# Editing a minibinder against a Eucalyptus MADS-box protein

The target was a MADS-box domain-containing protein from Eucalyptus grandis.

Target sequence: MGRGKIVIRRIDNTTSRQVTFSKRRNGLLKKARELAILCDAEVGVVIFSSTGKLYDFASSSMSKVIERYDKLKEETDQSASPMAELKVLSTLPIF

Starting binder: PKKKKKKKFILRIYVFFYNGGGNSFLFVDGIFGNDDKEYIKKYLKKLAKFSSKAYKMLSELVEKIFELADDADDDDELTVTILIIIKKN

Computed backbone of the complex, before any changes:
């Protein structure tokens, strides 16, 4: 048999919305994994939900992805003439 | 009178794209909300000249992020942070 009983929460509309949200979250993380593989990309995703928890995905490890991003951003900031036109700057940290 | 607001949603996107031989950098680094989906996709379209595959997949990822935000509870405060580093082959 199994171990002890499993706590099952019965929640009306909130549980149904949470199941739909979880399905969409998993689909998002799957797409991020596909991007990492198919584009040979380093990917990090962090999702905060006030009704849920922290969810994350990293193609290698989150700390390594962040370190590499910070290093590349620093090198780009030292460049006198960036080649790319698409640039939106943020003053907020990644975390 | 009460203020009515959309669901609280913050998207933080950090994308670096570089060409290993050309020292080309293309990136998006910004904070976005509910009304910014088309603005983000417009910026990502510039990536298509470097990699149409990366643009297509990033555009699809953005669609899924906004779908997730639409399905969040009305009282939910959702923050999504995405960090992407792509090397062109």

All structures and binding outcomes here are computational estimates, and none was measured.

## The second helix and the strands

Round 1 made I65V in the binder's second helix, and predicted binding was essentially unchanged. Valine lay against target Leu28 just as isoleucine had, suggesting that the extra carbon mattered little. The starting design remained the parent, the best design so far and the basis for the next edit.

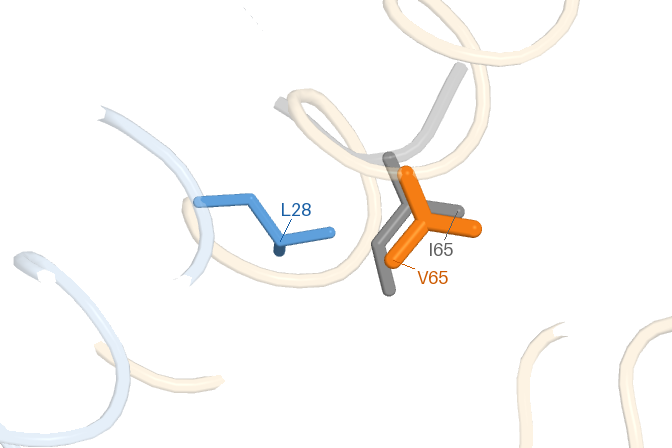
I65V beside target Leu28, with the old side chain gray, the new one orange and target residues blue, as in all the close-ups. These views use one predicted model apiece and draw its polar contacts as dashes; the text goes by what most predictions agree on, which may be fewer bonds.

In round 2, F16M/K46F came out level with the parent in the prediction. On the binder's first strand, Met16 kept the phenylalanine's contacts with target Tyr69 and Leu72 and also reached Lys73. In the first helix, binder Lys46 had only grazed target Glu85, whereas Phe46 rested on target Met83. The added contacts brought no net benefit, and neither edit was kept.

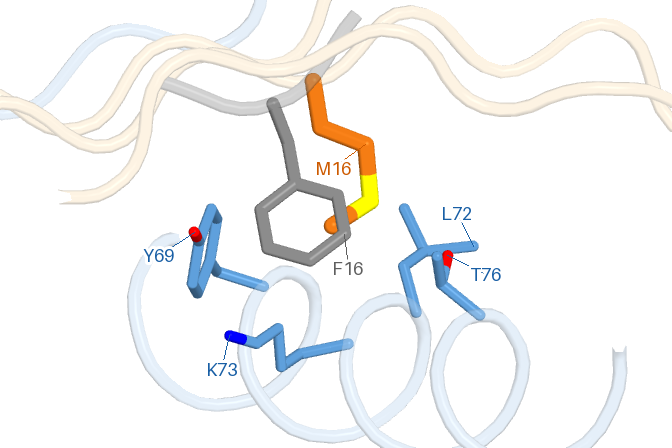
F16M with target Tyr69, Leu72, Lys73 and Thr76.

T81W, in round 3, also made no appreciable difference to predicted binding and was set aside. This position on the binder's third strand paired with target Val46 through backbone hydrogen bonds, which threonine and tryptophan both supplied. The large ring found no steady contact of its own.

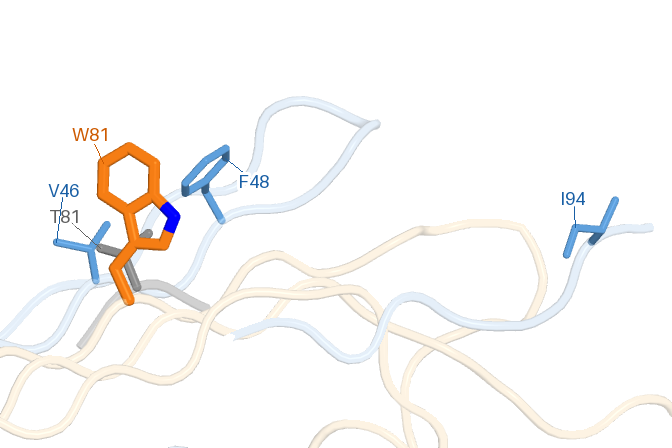
T81W with target Val46, Phe48 and Ile94.

Round 4 introduced T79K/K87N, and the design was predicted to bind better. Binder Lys79 preserved the third strand's backbone pairing with target Phe48 and added side-chain packing against it. Just beyond the strand's other end, binder Lys87 had hardly reached target Cys39 and Asp40, but Asn87 hydrogen-bonded to Asp40, including its backbone, and to Arg68. An amide can both donate and accept hydrogen bonds, which suits a site with acidic and basic neighbors.

Some contacts lapsed, including the salt bridge from binder Glu67 to target Arg24. Firmer attachment at the strand's ends may have outweighed these losses, though the credit cannot be divided between the edits. Both entered the new parent.

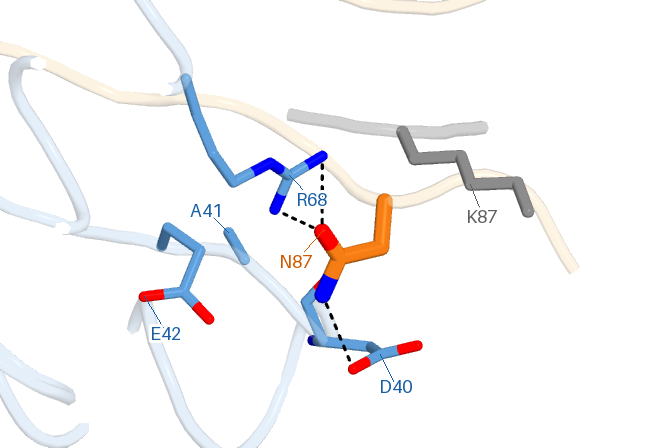
K87N with target Asp40, Ala41, Glu42 and Arg68.

## The surface around target Leu28 and Phe21

With L61I/D76E in round 5, the prediction stayed about the same. In the second helix, binder Ile61 retained leucine's contacts with target Leu28, Lys31 and Ala32 and added Leu35, while binder Met57 lost touch with target Cys39. In the loop after that helix, Glu76 stayed against target Ser50 but lacked the aspartate's hydrogen bond to it. The parent was retained.

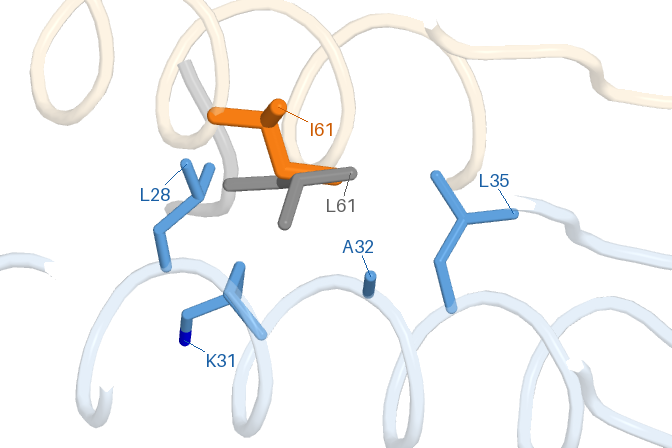
L61I with target Leu28, Lys31, Ala32 and Leu35.

Round 6 tested L68N alone, and it came out behind in the prediction. Leu68, in the binder's second helix, had nestled among target Phe21, Arg24, Arg25 and Ile47. Asparagine lost the Ile47 contact and formed a hydrogen bond to the backbone of Arg25, while binder Glu67 regained its salt bridge. The site probably favors a nonpolar side chain, since burying an amide carries a cost in shed water that new polar contacts may not repay. Leucine stayed.

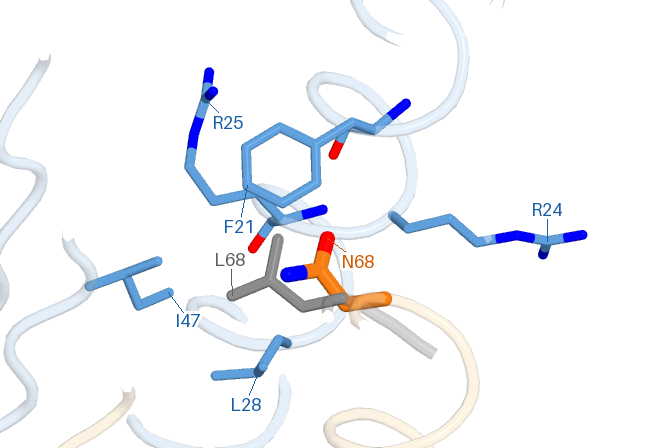
L68N with target Phe21, Arg24, Arg25, Leu28 and Ile47.

The edits of round 7, Y14Q/I65W/T81Y/L83I, were predicted to bind far worse as a set and were discarded. On the first strand, binder Gln14 still touched target Tyr69 and gained a hydrogen bond to it, but gave up an aromatic ring. Binder Trp65 remained against target Leu28, and binder Tyr81 added contact with target Phe48. Binder Ile83, like the leucine before it, paired with target Gly44 and lay against target Val65 and Tyr69.

Elsewhere, binder Asn87 lost part of its hold on target Asp40. The lost ring or the bulk of tryptophan may have hurt, but the contacts do not explain so large a drop.

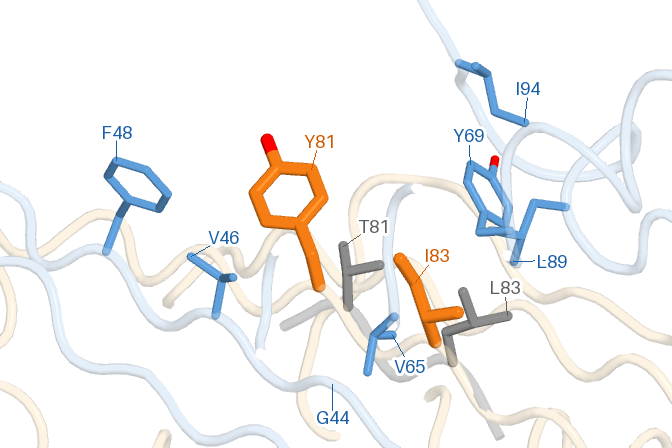
L83I and T81Y with target Gly44, Val46, Phe48, Val65, Tyr69, Leu89 and Ile94.

Round 8 isolated L61I, which again left predicted binding about level. As before, isoleucine reached target Leu35 while binder Met57 slipped off target Cys39. Either branched hydrocarbon appeared to suit this patch, and the parent kept its leucine.

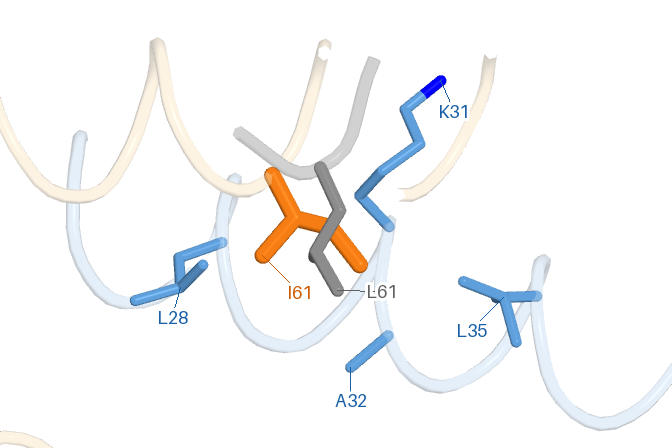
L61I on its own, with target Leu28, Lys31, Ala32 and Leu35.

## The faces near target Tyr69 and Leu38

In round 9, R12M on the binder's first strand was neutral in the prediction. Arginine had merely brushed target Ile94 and Phe95, and methionine only skimmed Tyr69. With neither side chain well engaged, removing the charge seemed to matter little, and the edit was dropped.

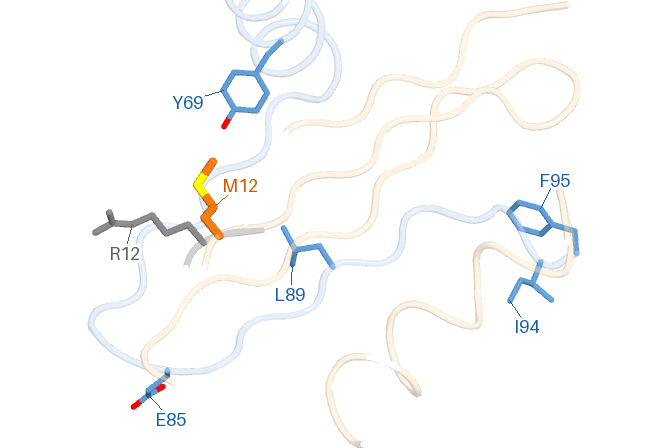
R12M with target Tyr69, Glu85, Leu89, Ile94 and Phe95.

F27E, in round 10, came out ahead in the prediction. Phe27, on the binder's second strand, had made no lasting contact with the target. Glutamate formed a hydrogen bond with target Tyr69 and a salt bridge with target Lys73, and the binder's second helix picked up contacts with target Cys39, Lys31 and Arg24. The gain belonged to this single edit, most likely because a carboxylate complements a neighboring hydroxyl and positive charge as a phenyl ring cannot. This design became the parent.

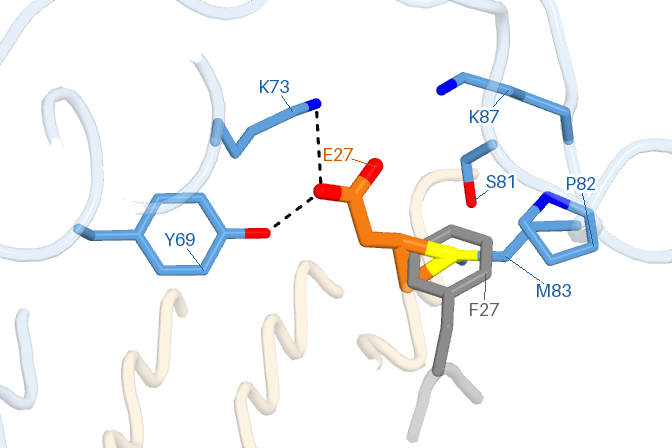
F27E with target Tyr69, Lys73, Ser81, Pro82, Met83 and Lys87.

Round 11 combined E27V/F32Q/L78I/N89S and was predicted to bind worse. Valine at binder position 27 could make neither the hydrogen bond to target Tyr69 nor the salt bridge to Lys73. Binder positions 32 and 89 had no steady target contact before or after, and binder Ile78 touched target Phe21 as leucine had. Losing the glutamate was the likeliest cause, although the other edits may have contributed. None was kept.

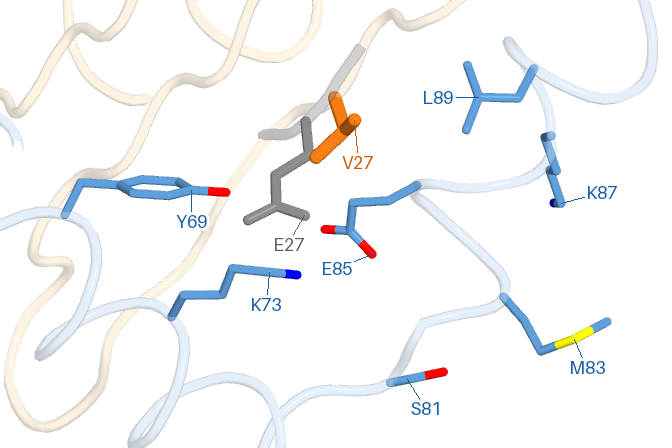
E27V with target Tyr69, Lys73, Ser81, Met83, Glu85, Lys87 and Leu89.

In round 12, L26F fell behind the parent in the prediction. Binder Leu26 had lacked a steady partner, and phenylalanine found one in target Leu86. However, the adjacent binder Glu27 lost its bonds to target Tyr69 and Lys73, and binder Phe25 left target Thr76. The larger ring apparently changed how the second strand met the target, at the expense of more useful interactions. Leu26 was retained.

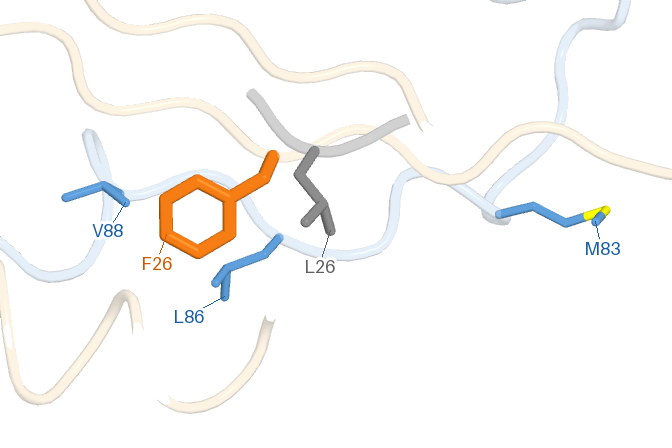
L26F with target Met83, Leu86 and Val88.

Predicted binding held steady with K53H in round 13. Lys53, in the binder's second helix, had donated a hydrogen bond to the backbone of target Leu38, whereas the shorter histidine made only glancing contact with Leu38 and Cys39. That bond therefore seemed dispensable, and the parent did not change.

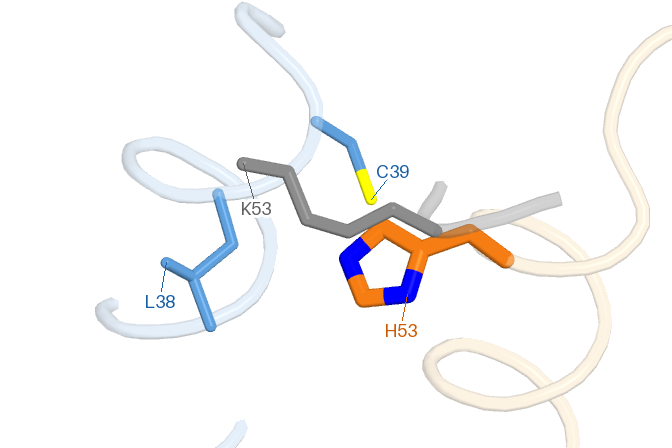
K53H with target Leu38 and Cys39.

## The loop near target Ser50 and its flanks

Round 14 brought D71S/D73E/E77R/L83I, which was predicted to bind better. At the end of the second helix, binder Ser71 gave up the aspartate's salt bridge with target Arg24 but touched Phe21 as well as Thr20 and Arg24, and binder Asp70 took over the bridge. In the loop, Glu73 made a backbone hydrogen bond to target Ser50 and Arg77 settled against the same serine, where their predecessors had been only loosely engaged.

On the third strand, binder Ile83 kept its contacts with target Gly44, Val65 and Tyr69 and exchanged target Ile66 for Met83. A better-seated loop is a plausible explanation, but no edit was isolated. L83I had also appeared in round 7, so its own effect remained unclear. All four edits were carried forward.

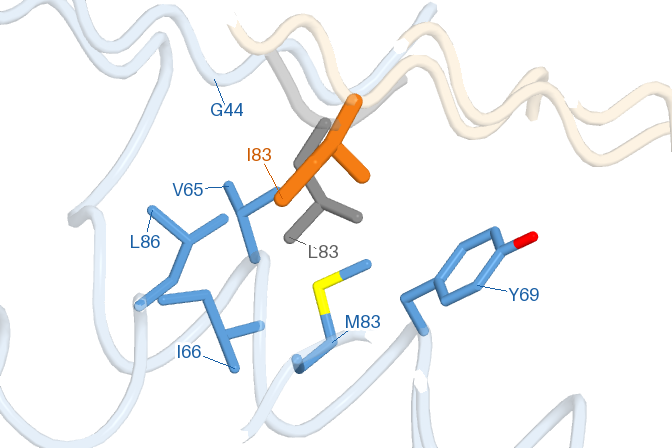
L83I with target Gly44, Val65, Ile66, Tyr69, Met83 and Leu86.

E73D/L78H, in round 15, came out far behind in the prediction. Binder Asp73 exchanged the hydrogen bond to target Ser50 for a salt bridge with Arg17. Binder His78 kept leucine's contact with target Phe21, reached Ser49 and hydrogen-bonded to the backbone of Ser50. Meanwhile, binder Asn23 and Phe25 lost contacts with target Thr76, Tyr69 and Leu72.

Because earlier parents had carried Asp73, suspicion falls more on placing a polar ring beside Phe21, though this is an inference. Both edits were rejected.

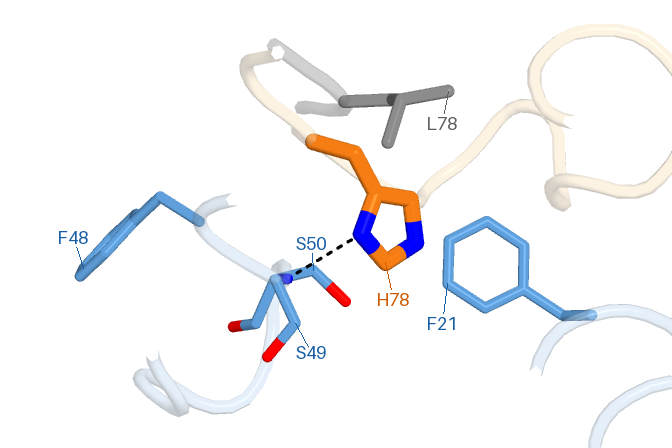
L78H with target Phe21, Phe48, Ser49 and Ser50, the old binder laid onto the new pose.

In round 16, K53F/D70Y/I82L/I83V was predicted to bind worse, and the parent stood. Binder Phe53 stayed against target Leu38 and Cys39 without lysine's hydrogen bond, and binder Tyr70 could not sustain the salt bridge with target Arg24. On the third strand, Leu82 drew away from target Val45, and the smaller Val83 no longer reached target Met83. Given the neutral result of K53H, the lost salt bridge and looser strand packing seem likelier causes than the missing bond at position 53.

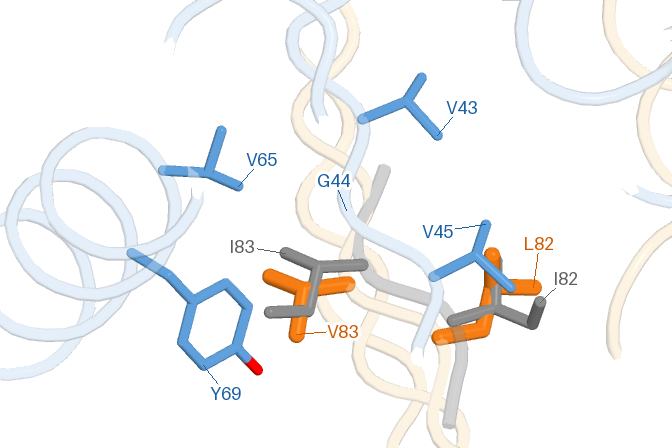
I83V and I82L with target Val43, Gly44, Val45, Val65 and Tyr69, the old binder laid onto the new pose.

Round 17 made E67S/L68P/D70E/R77S, and the predicted binding was far worse. The binder shifted on the target. Its Ser67 kept a backbone hydrogen bond to target Arg24, but Pro68 abandoned leucine's site among target Phe21, Arg25 and Ile47 and scarcely reached Arg24. Binder Glu70 lost the salt bridge to Arg24, and binder Ser77 came away from target Ser50. Proline lacks the backbone NH that a helix needs, making it the leading suspect, though it was not tested alone. These edits were discarded.

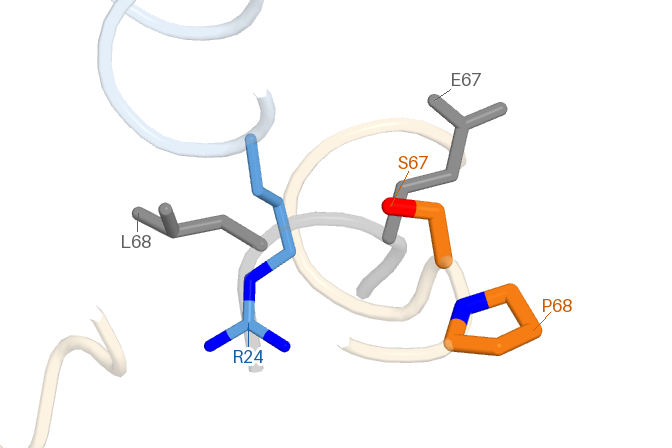
L68P and E67S with target Arg24, the old binder laid onto the new pose.

In round 18, L58F/L78T trailed the parent in the prediction and was not adopted. In the second helix, binder Phe58 made firmer contact with target Leu35 than leucine had, but binder Thr78 was left at the fringe of target Phe21. The binder's second strand also traded contacts with target Leu72 and Thr76 for others with Met83 and Leu86. Weaker packing against Phe21 would fit the decline, although an effect of Phe58 cannot be excluded.

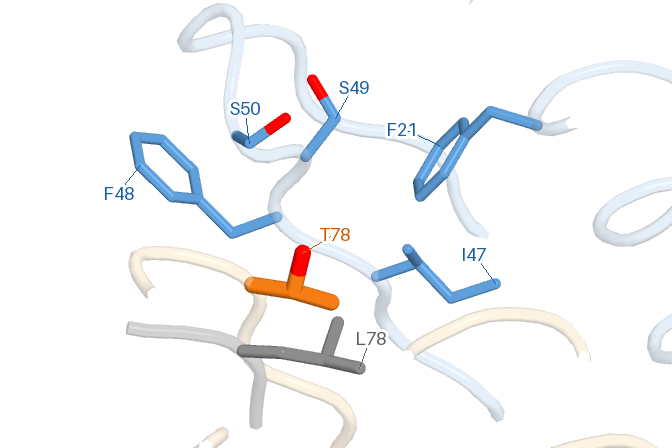
L78T with target Phe21, Ile47, Phe48, Ser49 and Ser50.

## The interface as a whole

The best design was the one from round 14, carrying F27E/D71S/D73E/E77R/T79K/L83I/K87N. It was predicted to bind far better than the starting design, with a confidently modelled interface.

Final binder: PKKKKKKKFILRIYVFFYNGGGNSFLEVDGIFGNDDKEYIKKYLKKLAKFSSKAYKMLSELVEKIFELADSAEDDDRLKVTIIIIINKN

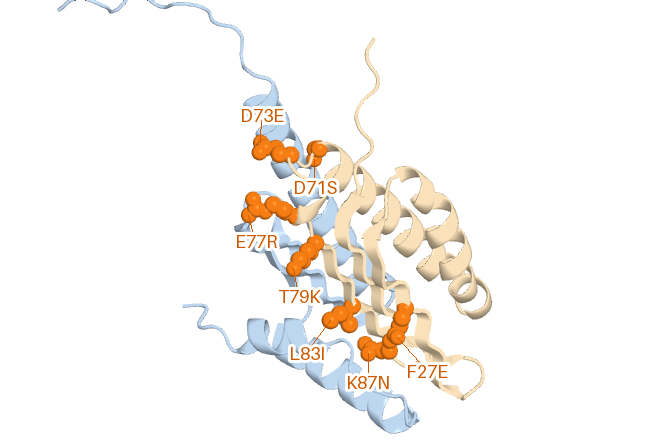
The final complex, with the target pale blue, the binder pale orange and the side chains that differ from the start as orange spheres.

The predictions favored a binder whose third strand paired with the target's backbone at Glu42, Gly44, Val46 and Phe48. Binder Val80 and isoleucines 82 to 85 supplied nonpolar packing along it, with Lys79 at one end and the amide of Asn87 meeting target Asp40 and Arg68 at the other. Beside this strand, binder Met57, Leu61 and Ile65 covered the target helix from Leu28 to Cys39, and conservative swaps at 61 and 65 were tolerated.

Around target Phe21, the predictions favored leucine at binder position 68 and, less certainly, at 78, where every replacement lost ground but always alongside other edits. Near target Tyr69 and Lys73, the best-supported choice was glutamate at binder position 27, accompanied by the aromatic rings of binder Tyr14, Phe16 and Phe25. An aspartate facing target Arg24 and a loop seated on target Ser50 also featured in the best design, though neither was tested alone.

The changes to avoid were a polar residue or proline at binder position 68, probably a polar residue at 78, and anything that removed or displaced Glu27, such as phenylalanine at 26. Larger rings and extra hydrogen bonds often brought no predicted gain, especially when established contacts were lost in exchange.